# Optimizing a nanobody against uS19, one candidate at a time

The target is the small ribosomal subunit protein uS19.

Target sequence (uS19): MARSLKKGPFVDIKLEKRVLDMNEGKKKSVIKTWSRRSMITPDFVGHTFAVHNGNKFIPVYVTENMVGHKLGEFAPTRSFKSHPTK

Starting nanobody: EVQLQASGGGFVQPGGSLRLSCAASGSTDGIKHVGWFRQAPGKEREFVSAIRLRGPPKSYYADSVKGRFTISRDNSKNTVYLQMNSLRAEDTATYYCAPLGFRYSPDLYDYWGQGTQVTVSS

This is the structural model for those sequences.
Amino acid sequence: MARSLKKGPFVDIKLEKRVLDMNEGKKKSVIKTWSRRSMITPDFVGHTFAVHNGNKFIPVYVTENMVGHKLGEFAPTRSFKSHPTK
Amino acid sequence: EVQLQASGGGFVQPGGSLRLSCAASGSTDGIKHVGWFRQAPGKEREFVSAIRLRGPPKSYYADSVKGRFTISRDNSKNTVYLQMNSLRAEDTATYYCAPLGFRYSPDLYDYWGQGTQVTVSS
């Protein structure tokens, strides 16, 4: 568990640092994370995260409309055999 | 070092408006964004809105406040504003402003200010 953001939603400190470091570099790569509860910050926009859903990593490309949501909202756990068309 | 101070809260009837201010003292050079957060009693703190401080302004909003709240900045005054319109009872909370994208430091991590109370009640 990251050291707290006492006055804000949770953001995993290691994840945030990886994003900030990558924003300063020339090249972005996919960021693997188990931190489903981390809030998406503006610095996350334009990154692709591989977010673990309890079973596998789900690719999540972050857009502006996602800021303020948790990463895990976009990597749902599937129910047993939910829909045949997706 | 930078200190952010939220102000402008108060009591308002549903449907009313308030404007909050987040004034920065000290240098903002290390801050990419300023965010507004709120916490109601018994609830987790939640994201409300954010704005980019440098370059072309870019604003972000939680779904629950889109269309009702507008964030803005006045860099000549080192101040970020949150215009809150069409207020509802569920907007009642203590509102805080804080830097986003500020590099983590144990010595500076928790210095966001005290917040300002917004109470929406008939």

Every structure and every binding effect discussed here is a computational prediction; none of it has been measured.

## G101S/P106L/D110E

For the nanobody in complex with uS19, the G101S/P106L/D110E variant is predicted to be an affinity-reducing change. The starting design stays the current lead.

All three positions are in CDR3, counting residues sequentially along the chain rather than by an antibody scheme. In the lead, the binder's G101 sits lightly near the target's E16 and D43, P106 has no lasting contact, and D110 brushes the target's K6. In the variant, S101 keeps only the light touch on D43, L106 still reaches nothing, and E110 loses K6 even though its charge is unchanged. The pose moves, and the binder's K32 picks up a salt bridge with D43, which evidently doesn't compensate. The three mutations came together, so none can be blamed individually.

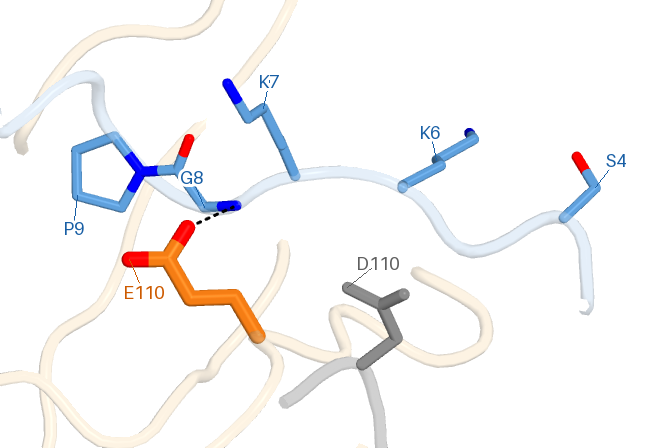
Close-up of D110E near target residues S4, K6, K7, G8 and P9, with the old side chain in gray, the new one in orange and the target in blue. Throughout, dashed lines are the polar contacts of just the one model drawn; the description keeps to bonds found in a majority of the models.

## A50K

When A50K is introduced into the current lead, binding to the target is predicted to be greatly weakened. The mutation is dropped.

A50 is in CDR2, where its small side chain just meets the target's P42. With lysine there, the model can't settle on a trustworthy placement of the complex, so there are no new contacts worth interpreting. Size is the likely problem: a long, charged side chain replaces a methyl group at a spot that sits right by the target.

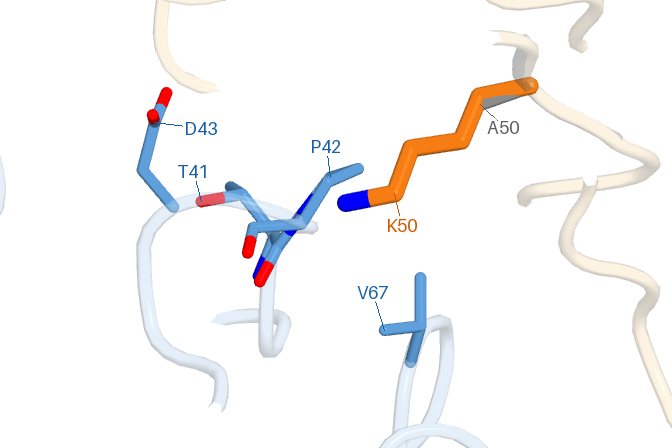
Close-up of A50K, with the variant laid onto the earlier design's pose, near target residues T41, P42, D43 and V67.

## L100I/P106G/D110G

Our model estimated that L100I/P106G/D110G boosted binding. All three mutations are carried forward, and this is the new current lead.

These are CDR3 positions again. L100 rests against the target's P42 before the change; I100 rests against the neighboring T41 instead. P106 had no stable partner, while G106 comes close to the target's I13. Position 110 stays in slight contact with K6 whether it is aspartate or glycine. The pose shifts as well. Those contact changes are too modest to explain the gain. One possible reading is that two added glycines give the loop more freedom to settle, but nothing here separates the three mutations.

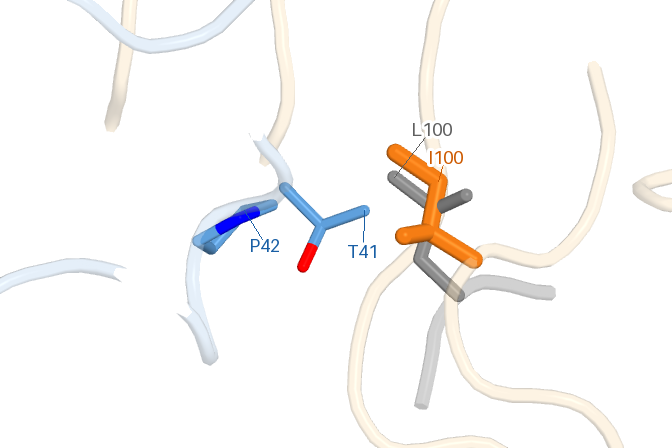
Close-up of L100I near target residues T41 and P42.

## A50S/Y104H/G110T

For the nanobody in complex with uS19, the A50S/Y104H/G110T variant is predicted to be an affinity-neutral change. The lead is kept as it was.

In CDR2, S50 makes the same glancing contact with the target's P42 that A50 did, as you might expect from two small side chains. In CDR3, position 104 has no stable target contact as tyrosine or as histidine. T110 swaps a light touch on K6 for a backbone-to-backbone hydrogen bond with the target's G8, and the binder's unchanged H33 gains a hydrogen bond to D43. Two extra hydrogen bonds with no predicted benefit are a useful reminder that counting contacts doesn't give you affinity.

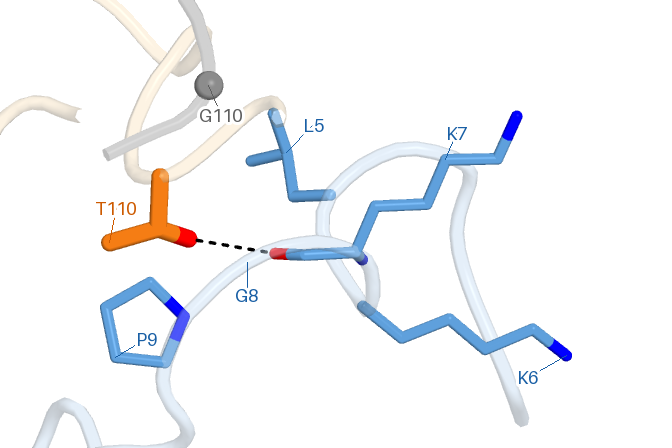
Close-up of G110T near target residues L5, K6, K7, G8 and P9.

## H33N/F102I/L108D

When H33N/F102I/L108D is introduced into the current lead, binding to the target is predicted to be improved. All three mutations are carried forward into a new lead.

H33, in CDR1, lies against the target's P42. N33 keeps that contact and adds a hydrogen bond to D43, a sensible pairing of a polar amide with an acid. In CDR3, F102 had no lasting contact, whereas I102 lies along the target's E16 and its backbone hydrogen-bonds to that residue. Position 108 has no steady partner before or after. The pose shifts too: A98 now meets P9, I100 reaches M39, and G110 forms a backbone-to-backbone hydrogen bond with G8. The credit has to be shared across the set.

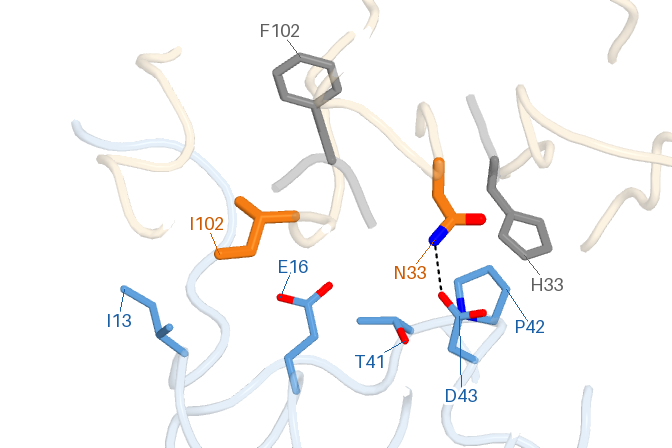
Close-up of F102I and H33N near target residues I13, E16, T41, P42 and D43.

## I100N/I102V/R103K

Our model estimated that I100N/I102V/R103K strongly diminished binding. The lead is unchanged.

In the lead, the CDR3 residue I100 is set against the target's M39 and T41, I102 works on E16 through both side chain and backbone, and R103 has no stable contact. The variant gives no dependable pose, so what replaces those contacts is unknown. I102V and R103K are conservative changes, which makes I100N the natural suspect: it puts a polar amide where a greasy side chain had been facing a methionine. That remains an inference, since I100N wasn't tried alone.

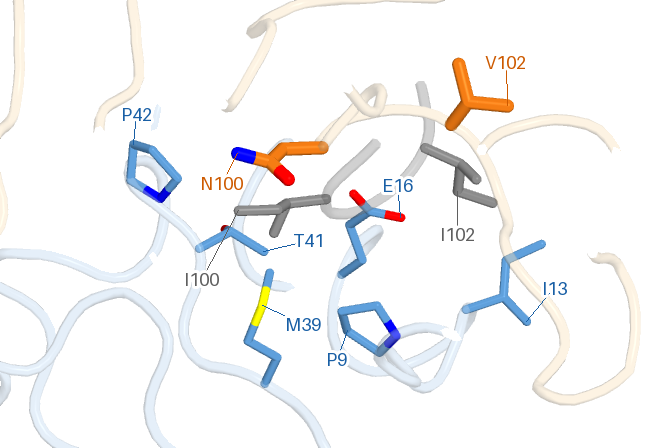
Close-up of I100N and I102V near target residues P9, I13, E16, M39, T41 and P42.

## Y111P

For the nanobody in complex with uS19, the Y111P variant is predicted to be an affinity-reducing change. Y111 stays.

This one is a single mutation, so it's easier to read. Y111, near the end of CDR3, spreads over the target's L5, K6 and K7. P111 holds on to none of them. The pose shifts, and the backbone hydrogen bonds from G110 to G8 and from W112 to K6 are lost. New contacts to K7 from R45 and W112 don't make up the difference. A plausible reason is that proline offers this lysine-rich stretch neither an aromatic face nor a charge.

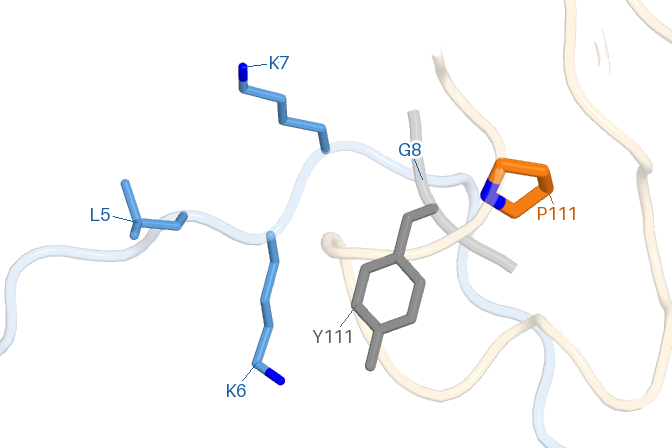
Close-up of Y111P near target residues L5, K6, K7 and G8.

## P99W

When P99W is introduced into the current lead, binding to the target is predicted to be left essentially unchanged. The lead keeps P99.

P99 is in CDR3 and only skims the target's P9. W99 does the same. Tryptophan has far more surface to offer, but the predicted pose doesn't put it to use, which fits the flat result.

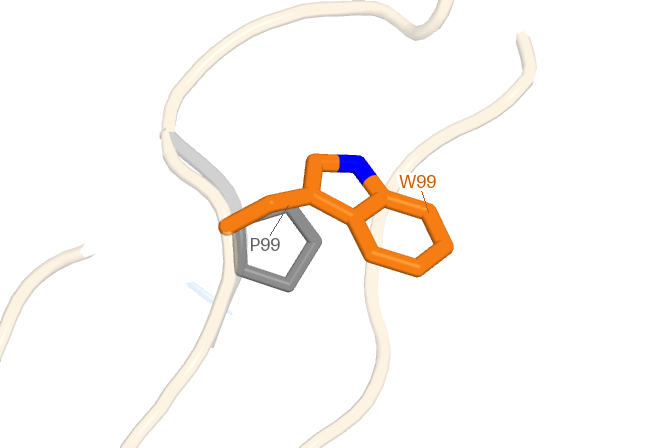
Close-up of P99W, with no target residue close enough to be drawn.

## N33Y/Y109L/Y111W

Our model estimated that N33Y/Y109L/Y111W greatly diminished binding. None of the three is kept.

Y33 looks fine on paper: it still covers the target's P42, adds contact with D43 and keeps a hydrogen bond there. The visible losses are elsewhere. Y109 had lightly touched P9 and V11, and L109 has no lasting contact. W111 leaves K6 and K7 and makes only faint contact with M1, R3 and L5. As the pose shifts, the framework residue F37 loses P9 and M39, and F47 trades G68 for E64. Y60 also gains V45, and D63 gains a backbone hydrogen bond to N65. The losses seem to outweigh the gains, but the mutation responsible can't be singled out.

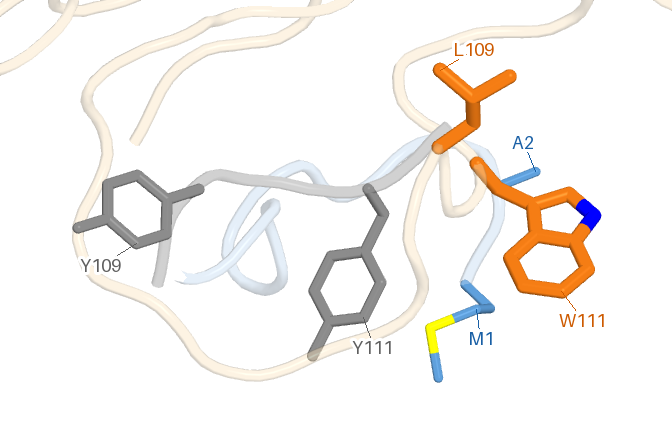
Close-up of Y109L and Y111W, with the old binder laid onto the new pose, near target residues M1 and A2.

## G106S

For the nanobody in complex with uS19, the G106S variant is predicted to be an affinity-neutral change. G106 stays in the lead.

Glycine and serine at this CDR3 position both sit just within reach of the target's I13. The one notable difference is that I100 no longer rests against M39, apparently at little cost. Serine is small, so it probably fits without disturbing much.

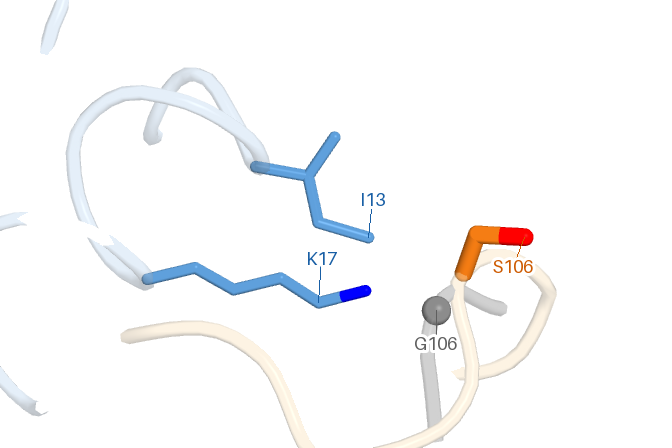
Close-up of G106S near target residues I13 and K17.

## G101H

When G101H is introduced into the current lead, binding to the target is predicted to be weakened. The lead keeps G101.

G101, in CDR3, lies close to the target's V11 and E16 without gripping either. H101 makes a fuller contact with E16, and W112 gains K7, while Y111 lets go of L5. More contact at the mutated position, then, but a worse prediction. The contacts alone don't settle why; the added bulk where glycine had been is a reasonable guess.

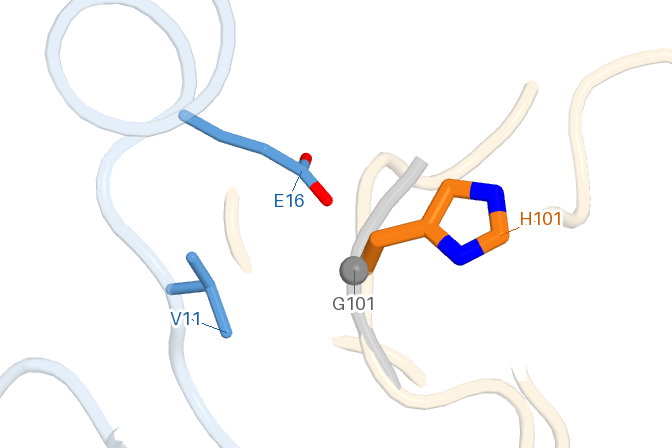
Close-up of G101H near target residues V11 and E16.

## N33Y/I100H/G101K

Our model estimated that N33Y/I100H/G101K severely diminished binding. The lead is unchanged.

Y33 still covers the target's P42 and D43, but this time without the hydrogen bond to D43. H100 gives up M39 and T41 for faint contact with E16 and D43, and K101 finds no stable partner. With the shift in pose, A98 loses P9, and the backbone hydrogen bonds from I102 to E16 and from G110 to G8 disappear. Histidine is more polar than isoleucine and so a poorer match for M39, which may be part of the story, though the three mutations can't be pulled apart.

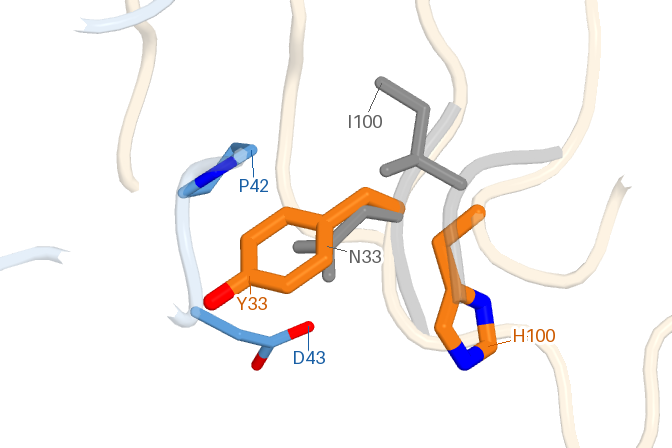
Close-up of I100H and N33Y, with the old binder laid onto the new pose, near target residues P42 and D43.

## P99F/G101L/Y111W

For the nanobody in complex with uS19, the P99F/G101L/Y111W variant is predicted to be a strongly affinity-reducing change. It is set aside.

All three CDR3 side chains do touch the target: F99 and W111 meet L5, and L101 meets E16. But W111 has lost both lysines, K6 and K7, and the pose has moved. F37 again loses P9 and M39, and F47 loses G68, the same framework losses seen in the earlier candidate containing Y111W. New contacts from A50 to P42 and Y60 to V45, plus a backbone hydrogen bond from D63 to N65, don't rescue it. Greasy leucine against the charged E16 is also a poor chemical match, but the set can't be divided up.

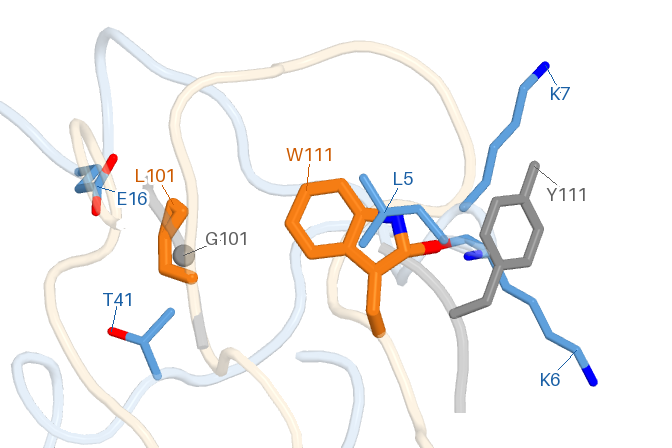
Close-up of Y111W and G101L, with the old binder laid onto the new pose, near target residues L5, K6, K7, E16 and T41.

## K58I/P99Y/D107V

When K58I/P99Y/D107V is introduced into the current lead, binding to the target is predicted to be markedly weakened. The lead keeps all three original residues.

K58, in CDR2, forms a salt bridge with the target's E64; I58 has no lasting contact at all. The two CDR3 changes look quiet, with position 99 still skimming P9 and position 107 still near I13. Elsewhere, R52 gains a salt bridge with D43, D108 meets I13 and W112 meets K7, while I100 loses M39 and Y111 loses L5. Isoleucine can't pair with an acid, so losing the E64 salt bridge is the likeliest cause, but K58I wasn't tested alone.

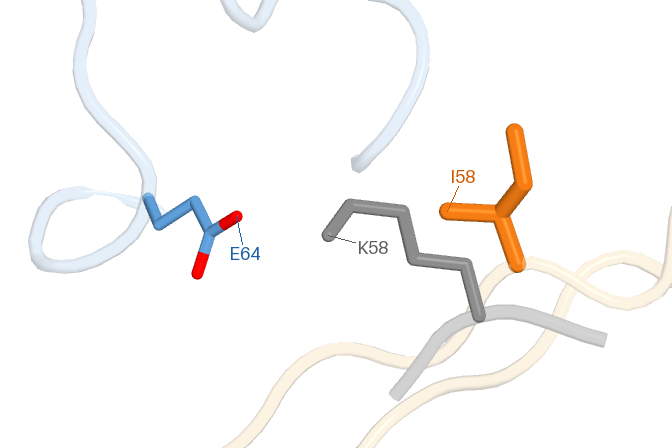
Close-up of K58I near target residue E64.

## N33L/R103W/Y111W

Our model estimated that N33L/R103W/Y111W sharply diminished binding. Nothing is carried forward.

The lead has N33 on P42 with its hydrogen bond to D43, R103 without a steady contact, and Y111 across L5, K6 and K7. The variant's pose is too uncertain to say what becomes of any of them. Leucine's side chain can't hydrogen-bond to D43, which may contribute, but the damage can't be assigned to one mutation.

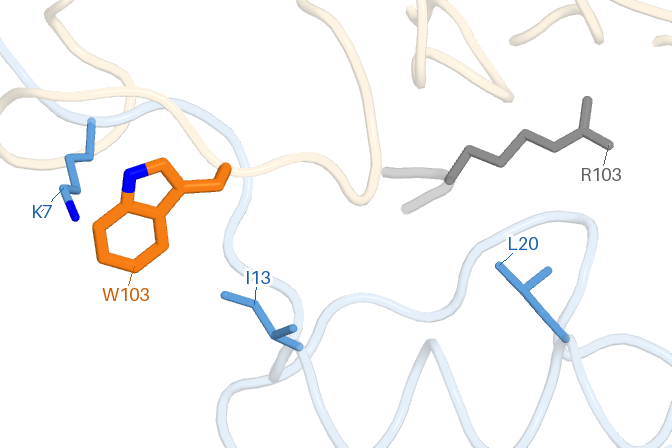
Close-up of R103W, with the variant laid onto the earlier design's pose, near target residues K7, I13 and L20.

## P99Y/D107Y/Y109F

For the nanobody in complex with uS19, the P99Y/D107Y/Y109F variant is predicted to be an affinity-reducing change. The lead holds.

Two of these CDR3 mutations improve their local contacts: Y107 settles against the target's I13, and F109 against V11. Y99, though, loses its slight contact with P9. The shifted pose also costs A98 its contact with P9 and Y111 its contacts with L5 and K7, with only W112 gaining K7. The likely reading is that the new aromatic contacts come at the expense of the neighbors, with no way to tell which mutation does the harm.

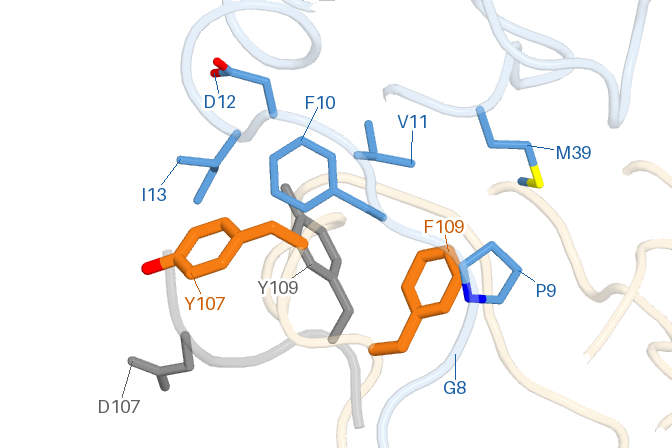
Close-up of Y109F and D107Y near target residues G8, P9, F10, V11, D12, I13 and M39.

## Y111D

When Y111D is introduced into the current lead, binding to the target is predicted to be left essentially unchanged. The lead keeps Y111.

D111 only grazes K6 and K7, a big drop from tyrosine's coverage of L5, K6 and K7. The pose shifts, A98 loses P9, and the backbone hydrogen bonds from G110 to G8 and from W112 to K6 go. In return, R103 forms a backbone-to-backbone hydrogen bond with L5, Y104 rests on L5, and the backbone of S105 hydrogen-bonds to S4. An acid near two lysines is favorable in charge, which may help explain why aspartate is tolerated here when proline isn't.

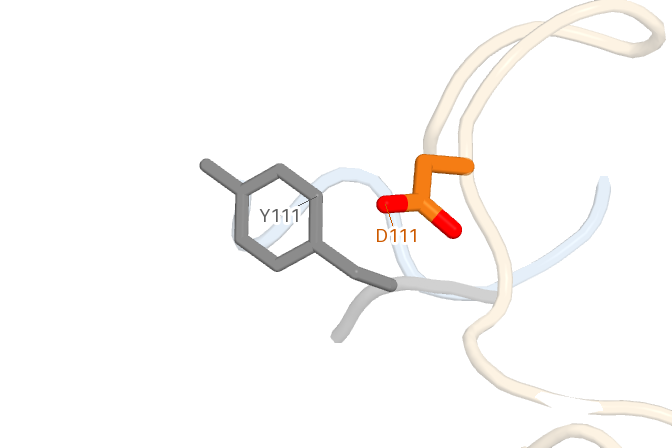
Close-up of Y111D, with the old binder laid onto the new pose and no target residue close enough to be drawn.

## G106I

Our model estimated that G106I greatly diminished binding. G106 stays.

I106 sits near the target's I13 much as glycine did, so the local contact doesn't explain the drop. The trouble shows up around it: the pose shifts, A98 leaves P9, and Y111 leaves L5 and K7. Since serine was tolerated here, the bulk of isoleucine is the likely culprit.

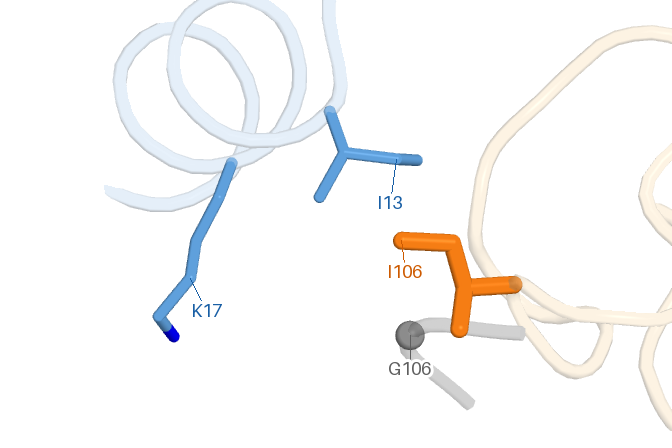
Close-up of G106I near target residues I13 and K17.

## K32Y

For the nanobody in complex with uS19, the K32Y variant is predicted to be an affinity-enhancing change. K32Y is carried forward.

K32, in CDR1, rests against the target's L20, and Y32 occupies the same place. No other contact change stands out, so the gain probably comes from the side chain itself: an aromatic ring is a better partner for leucine than a charged lysine.

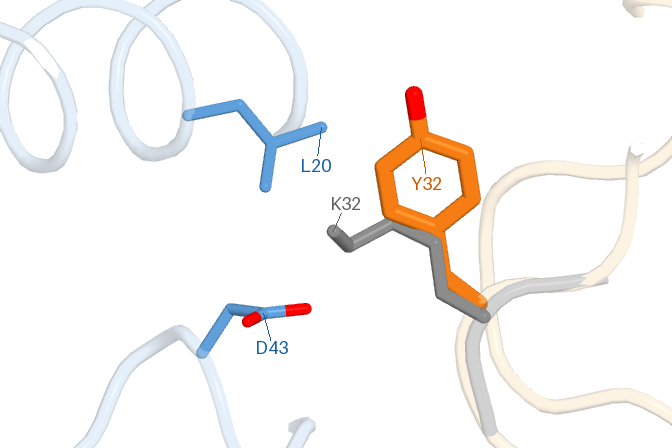
Close-up of K32Y near target residues L20 and D43.

## Where this ends up

K32Y gives the best design overall. It combines K32Y/H33N/L100I/F102I/P106G/L108D/D110G, and its predicted binding is far better than the starting nanobody's.

Final nanobody: EVQLQASGGGFVQPGGSLRLSCAASGSTDGIYNVGWFRQAPGKEREFVSAIRLRGPPKSYYADSVKGRFTISRDNSKNTVYLQMNSLRAEDTATYYCAPIGIRYSGDDYGYWGQGTQVTVSS

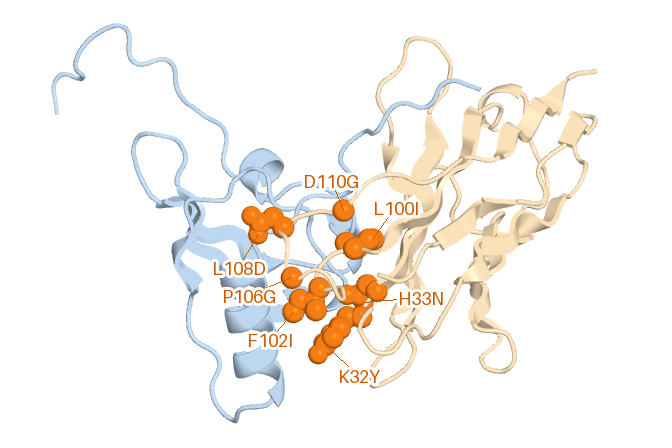
The whole final complex, with the target in pale blue, the binder in pale orange and the side chains that differ from the start as orange spheres.

## What uS19 wants from a binder

The predictions favor a CDR1 with an aromatic at 32, against the target's L20, and a small polar residue at 33 that covers P42 and hydrogen-bonds to D43. Tyrosine and leucine at 33 appeared only in losing combinations, so the case against them is suggestive.

In CDR2, they favor a small residue at 50, since lysine alone was badly predicted there, and a positive charge at 58 to pair with E64. The evidence for K58 comes from one combined candidate.

In CDR3, greasy isoleucines suit 100, facing M39 and T41, and 102, lying along I13, E16 and L20. Polar replacements at 100 turned up only in losing sets. Keep 101 as glycine: histidine alone hurt, and every other replacement there was in a losing group. At 106, glycine or serine is fine, but isoleucine is not. Position 111 faces L5 and the lysines, where tyrosine or aspartate is predicted to serve, proline is not, and tryptophan appeared only in poor combinations. Position 99 tolerates tryptophan but gains nothing from it.

The framework matters too. F37, F47 and Y60 cover P9, M39, P42 and the E64 to G68 stretch, and W112 anchors the K6 to P9 segment. Above all, the predictions favor avoiding bulk at the small CDR3 positions, and not trusting a new contact if the loop has to move to make it.